Researcher: The target is an AsnC/Lrp ligand binding domain-containing transcription regulator from unclassified Theionarchaea: MNYYFMLYAYILLTVRIGMLKQVLDQVKSMEEVVTAEAITGPYDMIVYVAVDGLTQLTDTLLHKIGKVDGITETLTLVAVEL

The starting antibody Fv, numbered sequentially along each chain, is: VH: QVQLQESGPGLVKPSETLSLTCTVSGFSVSDDAWHWVRQAPGKGLEWLGVIDKEGLTYYNTPFTSRLTISVDTSKNQFSLKLSSVTAADTAVYYCARDRYSVITHWGQGTLVTVSS VL: EIVLTQSPDFQSVTPKEKVTITCRASQSVGVSLHWYQQKPDQSPKLLIKHIDNLLSGIPSRFSGSGSGTDFTLTINSLEAEDAATYYCQQNEDDPPTFGQGTKLEIK

Backbone model:
Amino acid sequence: MNYYFMLYAYILLTVRIGMLKQVLDQVKSMEEVVTAEAITGPYDMIVYVAVDGLTQLTDTLLHKIGKVDGITETLTLVAVEL
Amino acid sequence: QVQLQESGPGLVKPSETLSLTCTVSGFSVSDDAWHWVRQAPGKGLEWLGVIDKEGLTYYNTPFTSRLTISVDTSKNQFSLKLSSVTAADTAVYYCARDRYSVITHWGQGTLVTVSS
Amino acid sequence: EIVLTQSPDFQSVTPKEKVTITCRASQSVGVSLHWYQQKPDQSPKLLIKHIDNLLSGIPSRFSGSGSGTDFTLTINSLEAEDAATYYCQQNEDDPPTFGQGTKLEIK
Repeated sequence: MNYYFMLYAYILLTVRIGMLKQVLDQVKSMEEVVTAEAITGPYDMIVYVAVDGLTQLTDTLLHKIGKVDGITETLTLVAVEL
Repeated sequence: QVQLQESGPGLVKPSETLSLTCTVSGFSVSDDAWHWVRQAPGKGLEWLGVIDKEGLTYYNTPFTSRLTISVDTSKNQFSLKLSSVTAADTAVYYCARDRYSVITHWGQGTLVTVSS
Repeated sequence: EIVLTQSPDFQSVTPKEKVTITCRASQSVGVSLHWYQQKPDQSPKLLIKHIDNLLSGIPSRFSGSGSGTDFTLTINSLEAEDAATYYCQQNEDDPPTFGQGTKLEIK
């Protein structure tokens, strides 16, 4: 952030019962992931990512997040700078 | 598998220019940002600067007048030049890979001694 | 620039004991706090990114915690191969800076 521009996004996940810890550990190990936490409410996990732009965000969603066994739904919220 | 290897002269005379090259294999040098970090013998790590994907450079304040970082995409390399060196510039120099604002992979390091 | 102060500078530790290393920042670094291991005559190796995200291939005995200005690296049951110097590093604000290092030796 401090020496080049990054795109930030929050990804909300739902996770199959019994797989929360496994998914959390796998997601936290990804290069694009800044933080990941289990949460309460309609989603089971929130993931904060830093990527180089929309193309990299899409790649992360399809080829990394989308490949994790146990994730059942994702909702992506792109952070905006005001 | 990404690998980084520093190369260059191990001995440089005072007032001359220290010049090092980092050869990147397993990944394109044009797709990431690349750091130089040094470590004087028995001391801690000192960040020197970074070159981003667009070729913009950012240098640590003490080095802004002496340091140049550049990329050669045809050789998949990036380089460091540090002018007007003194004995205080004696250190192990590391090149390193930046992935999403985190330094993830380091070269083996090369010792450069500044001596008459 | 943000100064990172590690404690202790040096520690001699018996195998299988728990080791705690602290890193204190002169101002908040948010989540931009990372830990590196440097074994003798080797280059640094990233252990933990963003306070507590353990990298793939790093033993689970390593963990990170903290927030704001106070951060901790923990080795839950020290092994002989953990003898190294450990550095915290921040990149919340320019320039990126490292702590002075904590050297761990095995008794």

Modeller: All structures and binding outcomes here are computer predictions, not measurements.

Researcher: What does light D93L do in CDR-L3?

Modeller: It is predicted to be harmless but no help, so the start remains the current lead. Aspartate only grazes target Asn2, and leucine only grazes target Met1, which suggests there is little here to bury a hydrophobic side chain against.

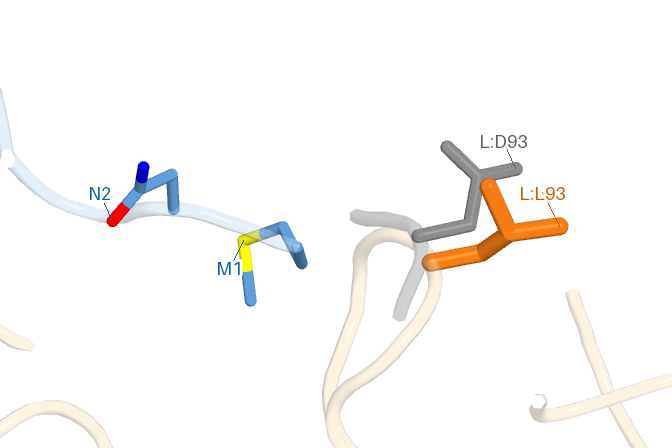
Light D93L near target Met1 and Asn2, with the old side chain gray, the new one orange and target residues blue. In every panel, a dashed line is a polar contact in that particular model; the description keeps to bonds found in a majority of the models.

Researcher: And heavy S101L, in CDR-H3?

Modeller: That is predicted to boost binding, and it becomes the current lead. Serine's hydrogen bond to the target Met1 backbone goes, but leucine keeps the backbone bond to target Tyr4 and nestles against target Asn2, Tyr3, Tyr4 and Met6. A larger nonpolar side chain probably suits this patch of aromatic rings and methionine.

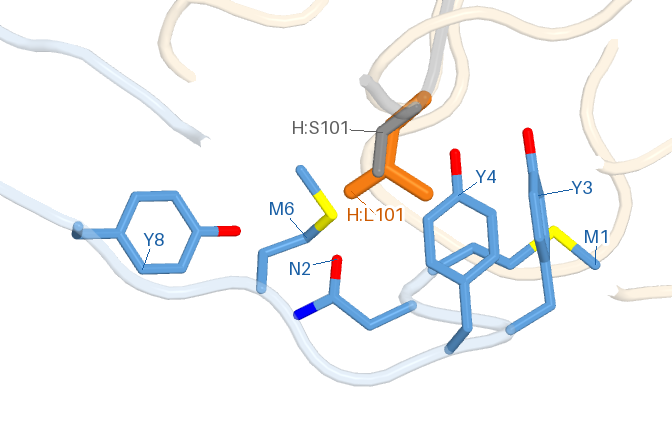
Heavy S101L with target Met1, Asn2, Tyr3, Tyr4 and Met6.

Researcher: How does light N53V fare in CDR-L2?

Modeller: It is predicted to be very harmful. Asparagine lies against target Lys28 and hydrogen-bonds to the target Val34 backbone. Valine's side chain cannot make that bond, a plausible cause, though the candidate has no reliable binding arrangement to inspect.

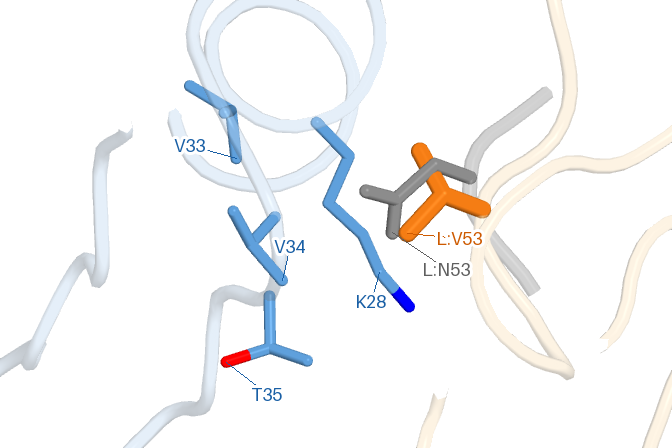
Light N53V with target Lys28, Val33, Val34 and Thr35.

Researcher: What about light D94L, in CDR-L3?

Modeller: This mutation is predicted to be helpful, and joins heavy S101L in the current lead. Aspartate rests on target Met1, whereas leucine rests on target Tyr3, whose ring is likely a good nonpolar partner. Elsewhere, heavy Arg97 gains a salt bridge with target Glu31, and heavy Asp98 packs against target Tyr4.

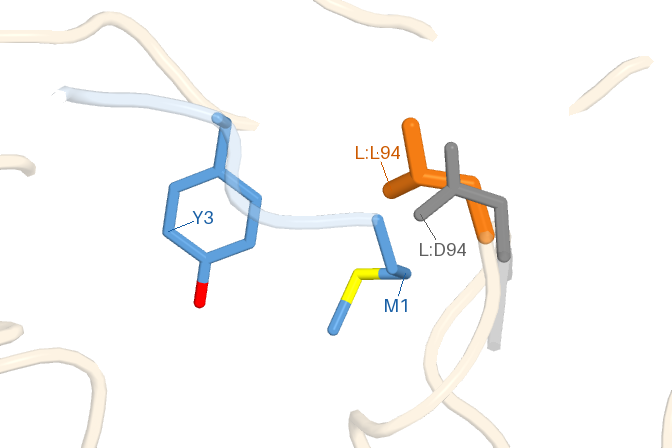
Light D94L with target Met1 and Tyr3.

Researcher: Suppose heavy L101E comes with light N91T/D93S in CDR-L3.

Modeller: Together they are predicted to diminish binding. Glutamate engages only target Tyr3, through packing and a bond to its backbone, where leucine covers the wider patch. Light Thr91 gains packing and a backbone bond with target Met1, while light Ser93 stays peripheral. Lost nonpolar coverage may be responsible, but the mutations aren't separated.

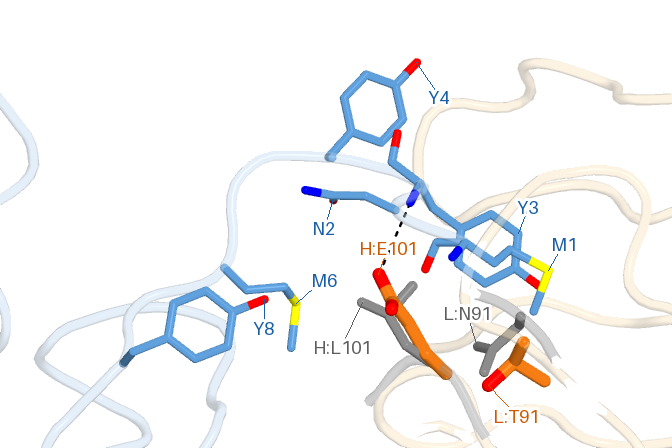
Heavy L101E and light N91T with target Met1, Tyr3, Tyr4 and Met6.

Researcher: What happens with light V31W/K49T/H50I, spanning CDR-L1, the framework and CDR-L2?

Modeller: The set is predicted to diminish binding sharply. In the current lead, light Val31 meets target Thr35, light His50 meets target Val34, and light Lys49 hydrogen-bonds to the backbone of target Met30 and Val33. The candidate alters all these neighbouring supports and cannot be placed with confidence, so no single mutation takes the blame.

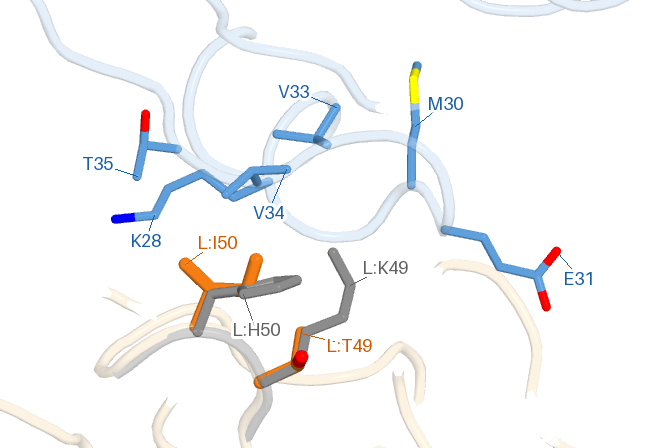
Light K49T/H50I laid onto the earlier design's pose, with target Met30, Glu31, Val33 and Val34.

Researcher: And light N53W?

Modeller: Tryptophan is predicted to be severely harmful, leaving no dependable pose. In the current lead, the asparagine bonds to the backbone of both target Val33 and Val34. Since valine and tryptophan both fare badly, I infer that this site needs a compact polar group.

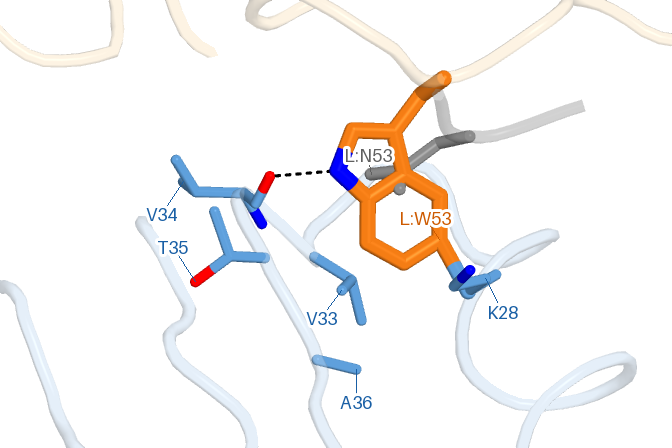
Light N53W with target Lys28, Val33, Val34 and Thr35.

Researcher: What comes of heavy Y100G, in CDR-H3?

Modeller: It is predicted to diminish binding greatly. The tyrosine lies across target Met6, Glu31, Glu32, Val51 and Asp52. Glycine removes that whole side chain and may also loosen the loop; either could explain why no convincing complex emerges.

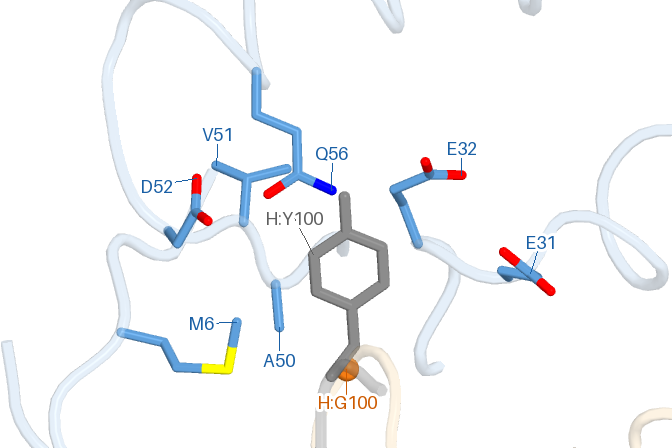
Heavy Y100G with target Met6, Glu31, Glu32, Val51 and Asp52.

Researcher: How about heavy L101N alone?

Modeller: That is predicted to be harmful. Asparagine keeps packing on target Tyr4 and adds a hydrogen bond to target Tyr8, but gives up packing on target Asn2, Tyr3 and Met6. It is close to leucine in size, so nonpolar character seems to be worth more than the new bond.

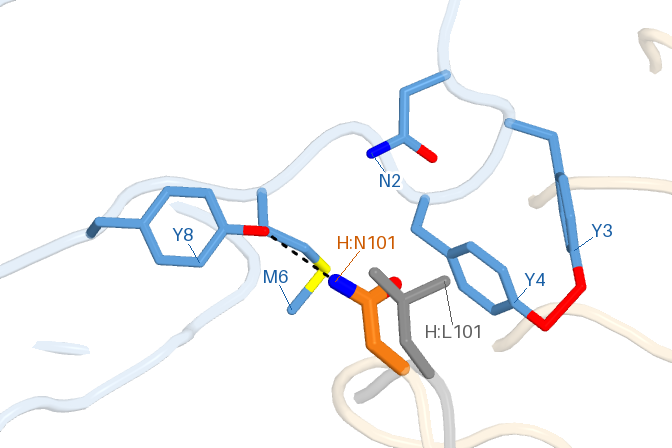
Heavy L101N with target Asn2, Tyr3, Tyr4, Met6 and Tyr8.

Researcher: What does light H50K do?

Modeller: It is predicted to be highly harmful, and the antibody's placement becomes uncertain. Histidine's ring sits against target Val34, and a flexible, charged lysine is probably a poor substitute beside that nonpolar residue.

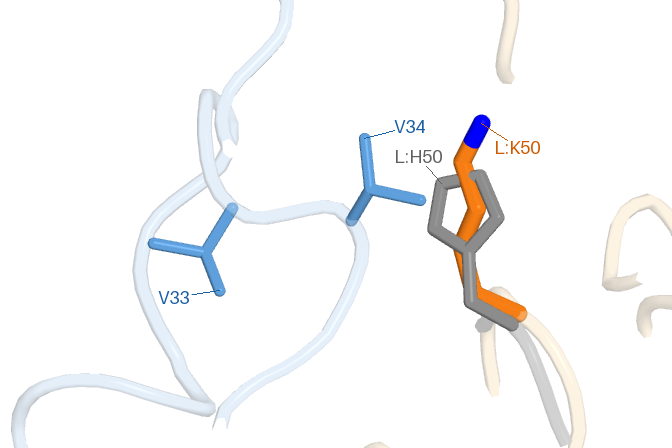
Light H50K with target Val33 and Val34.

Researcher: And heavy L101N combined with light N91S/P96L in CDR-L3?

Modeller: This candidate is predicted to diminish binding. Light Leu96 packs against target Tyr3, which proline only brushes, and light Ser91 remains marginal. Heavy Asn101 bonds to target Asn2 and touches target Tyr3, but loses leucine's hold on target Tyr4 and Met6. The light mutations evidently don't make up for heavy L101N.

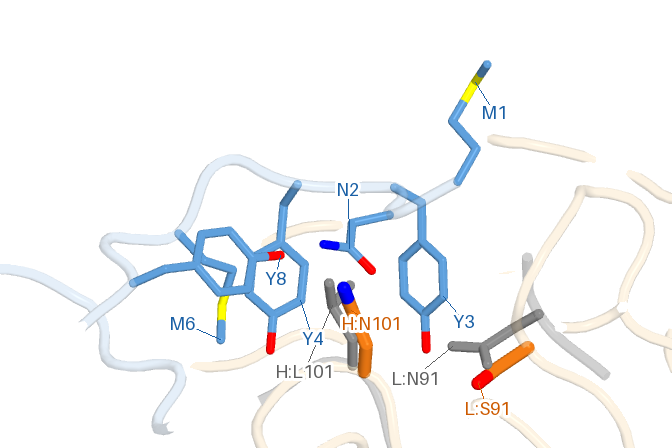
Heavy L101N and light N91S with target Met1, Asn2, Tyr3, Tyr4 and Met6.

Researcher: What about light H50V?

Modeller: Valine is predicted to diminish binding steeply, with no trustworthy pose. A charged replacement and a small nonpolar one both do badly, so histidine's flat ring may be what fits against target Val34.

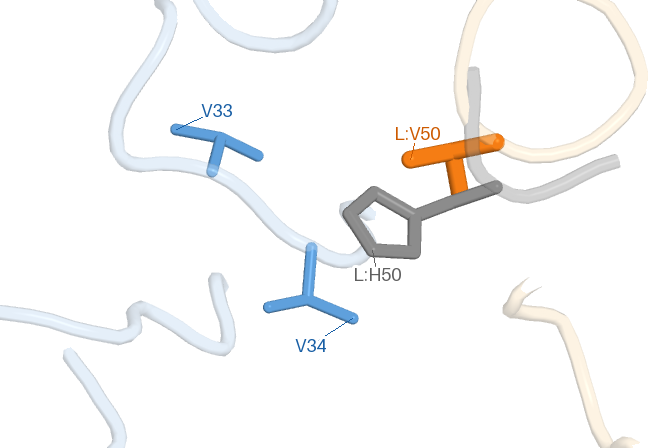
Light H50V with target Val33 and Val34.

Researcher: How does heavy S28P/L101P with light N91S compare?

Modeller: It is predicted to be very harmful, and the complex is too uncertain to read. In the current lead, heavy Ser28 in CDR-H1 has no lasting target contact and light Asn91 only skims the target. Proline at heavy 101 would sacrifice leucine's reach and constrain the backbone, making it a suspect, though its effect isn't isolated.

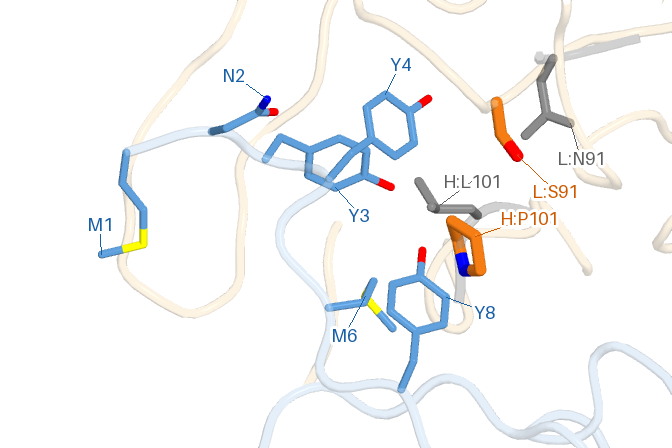
Heavy L101P and light N91S with target Met1, Tyr3, Tyr4 and Met6.

Researcher: And heavy L101I with light D93S/L94M?

Modeller: The combination is predicted to be harmful. Isoleucine keeps packing on target Tyr4 and Met6, but loses target Asn2 and Tyr3 and the backbone bond. Light Met94 still meets target Tyr3, and light Ser93 loses a faint contact. Leucine's branching may fit heavy 101 better, but the light mutations could also contribute.

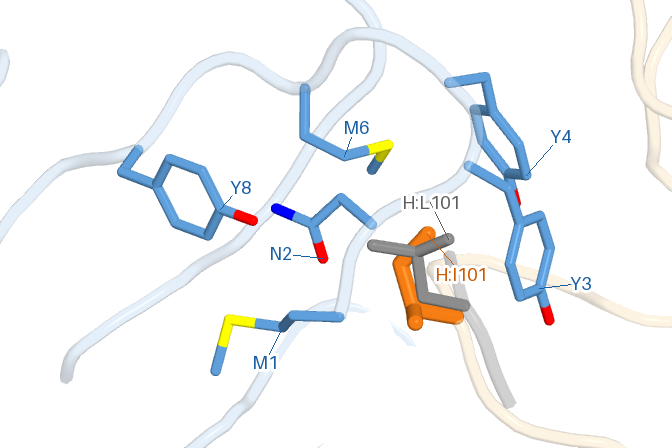
Heavy L101I with target Asn2, Tyr3, Tyr4 and Met6.

Researcher: What about heavy L56D/R97K, in CDR-H2 and CDR-H3, with light G30D in CDR-L1?

Modeller: The set is predicted to boost binding and is carried into the current lead. None of the new residues touches the target steadily, and heavy Arg97's salt bridge with target Glu31 disappears. Light Asn91 gains hydrogen bonds to target Tyr3 and Tyr4, while heavy Ala33, Asp52 and Asp98 lose contacts with target Tyr4. The benefit may be indirect; the contacts don't show which mutation provides it.

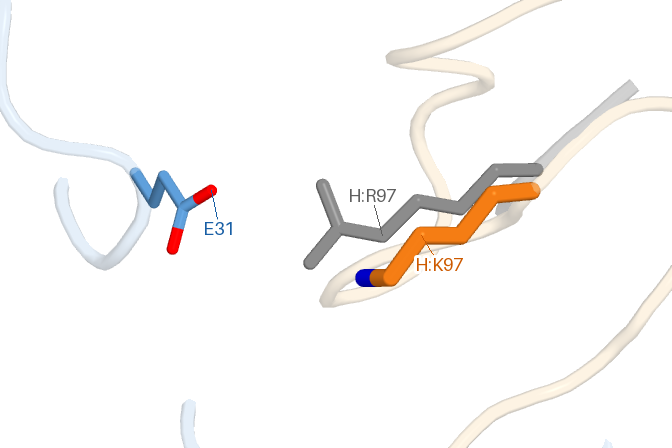
Heavy R97K with target Glu31.

Researcher: What does heavy E54H do in CDR-H2?

Modeller: It is predicted to diminish binding strongly. Glutamate leans on target Asn2, while histidine finds no stable contact. Light Asn91 also loses its bonds to target Tyr3 and Tyr4, and the earlier heavy-chain contacts with target Tyr4 return. Glutamate may help position the target's N-terminal segment, though the contacts don't fully explain so large a drop.

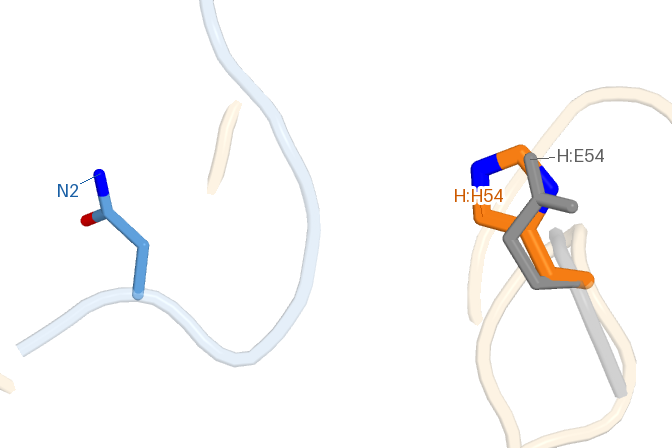
Heavy E54H with target Asn2.

Researcher: Which candidate ranks highest overall?

Modeller: The one carrying heavy L56D/R97K/S101L and light G30D/D94L. Its predicted binding is far better than the start's, with moderate confidence in the modelled interface. Its sequence is: VH: QVQLQESGPGLVKPSETLSLTCTVSGFSVSDDAWHWVRQAPGKGLEWLGVIDKEGDTYYNTPFTSRLTISVDTSKNQFSLKLSSVTAADTAVYYCAKDRYLVITHWGQGTLVTVSS VL: EIVLTQSPDFQSVTPKEKVTITCRASQSVDVSLHWYQQKPDQSPKLLIKHIDNLLSGIPSRFSGSGSGTDFTLTINSLEAEDAATYYCQQNEDLPPTFGQGTKLEIK

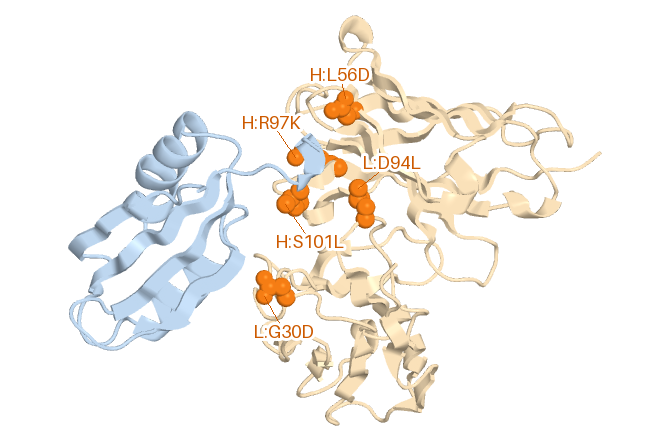
The whole final complex, with the target pale blue, the binder pale orange and side chains that differ from the start as orange spheres.

Researcher: So what does this target want from a binder?

Modeller: The predictions favor nonpolar cover around target Tyr3, Tyr4 and Met6, supplied by leucines at heavy 101 and light 94. Around them, they favor heavy Glu54 against target Asn2, and a large aromatic, heavy Tyr100, reaching from target Met6 to Glu31 and Val51. Along target Met30 to Val34, they favor a ring at light His50 and backbone hydrogen bonds from light Asn53 and perhaps light Lys49, which is never changed alone. Heavy L56D/R97K and light G30D are supported only as a group.

They argue against polar or charged replacements for heavy Leu101, removing the heavy Tyr100 side chain, and histidine at heavy 54. They also favor leaving light His50 and Asn53 in place, since every replacement tried there is predicted to be very harmful.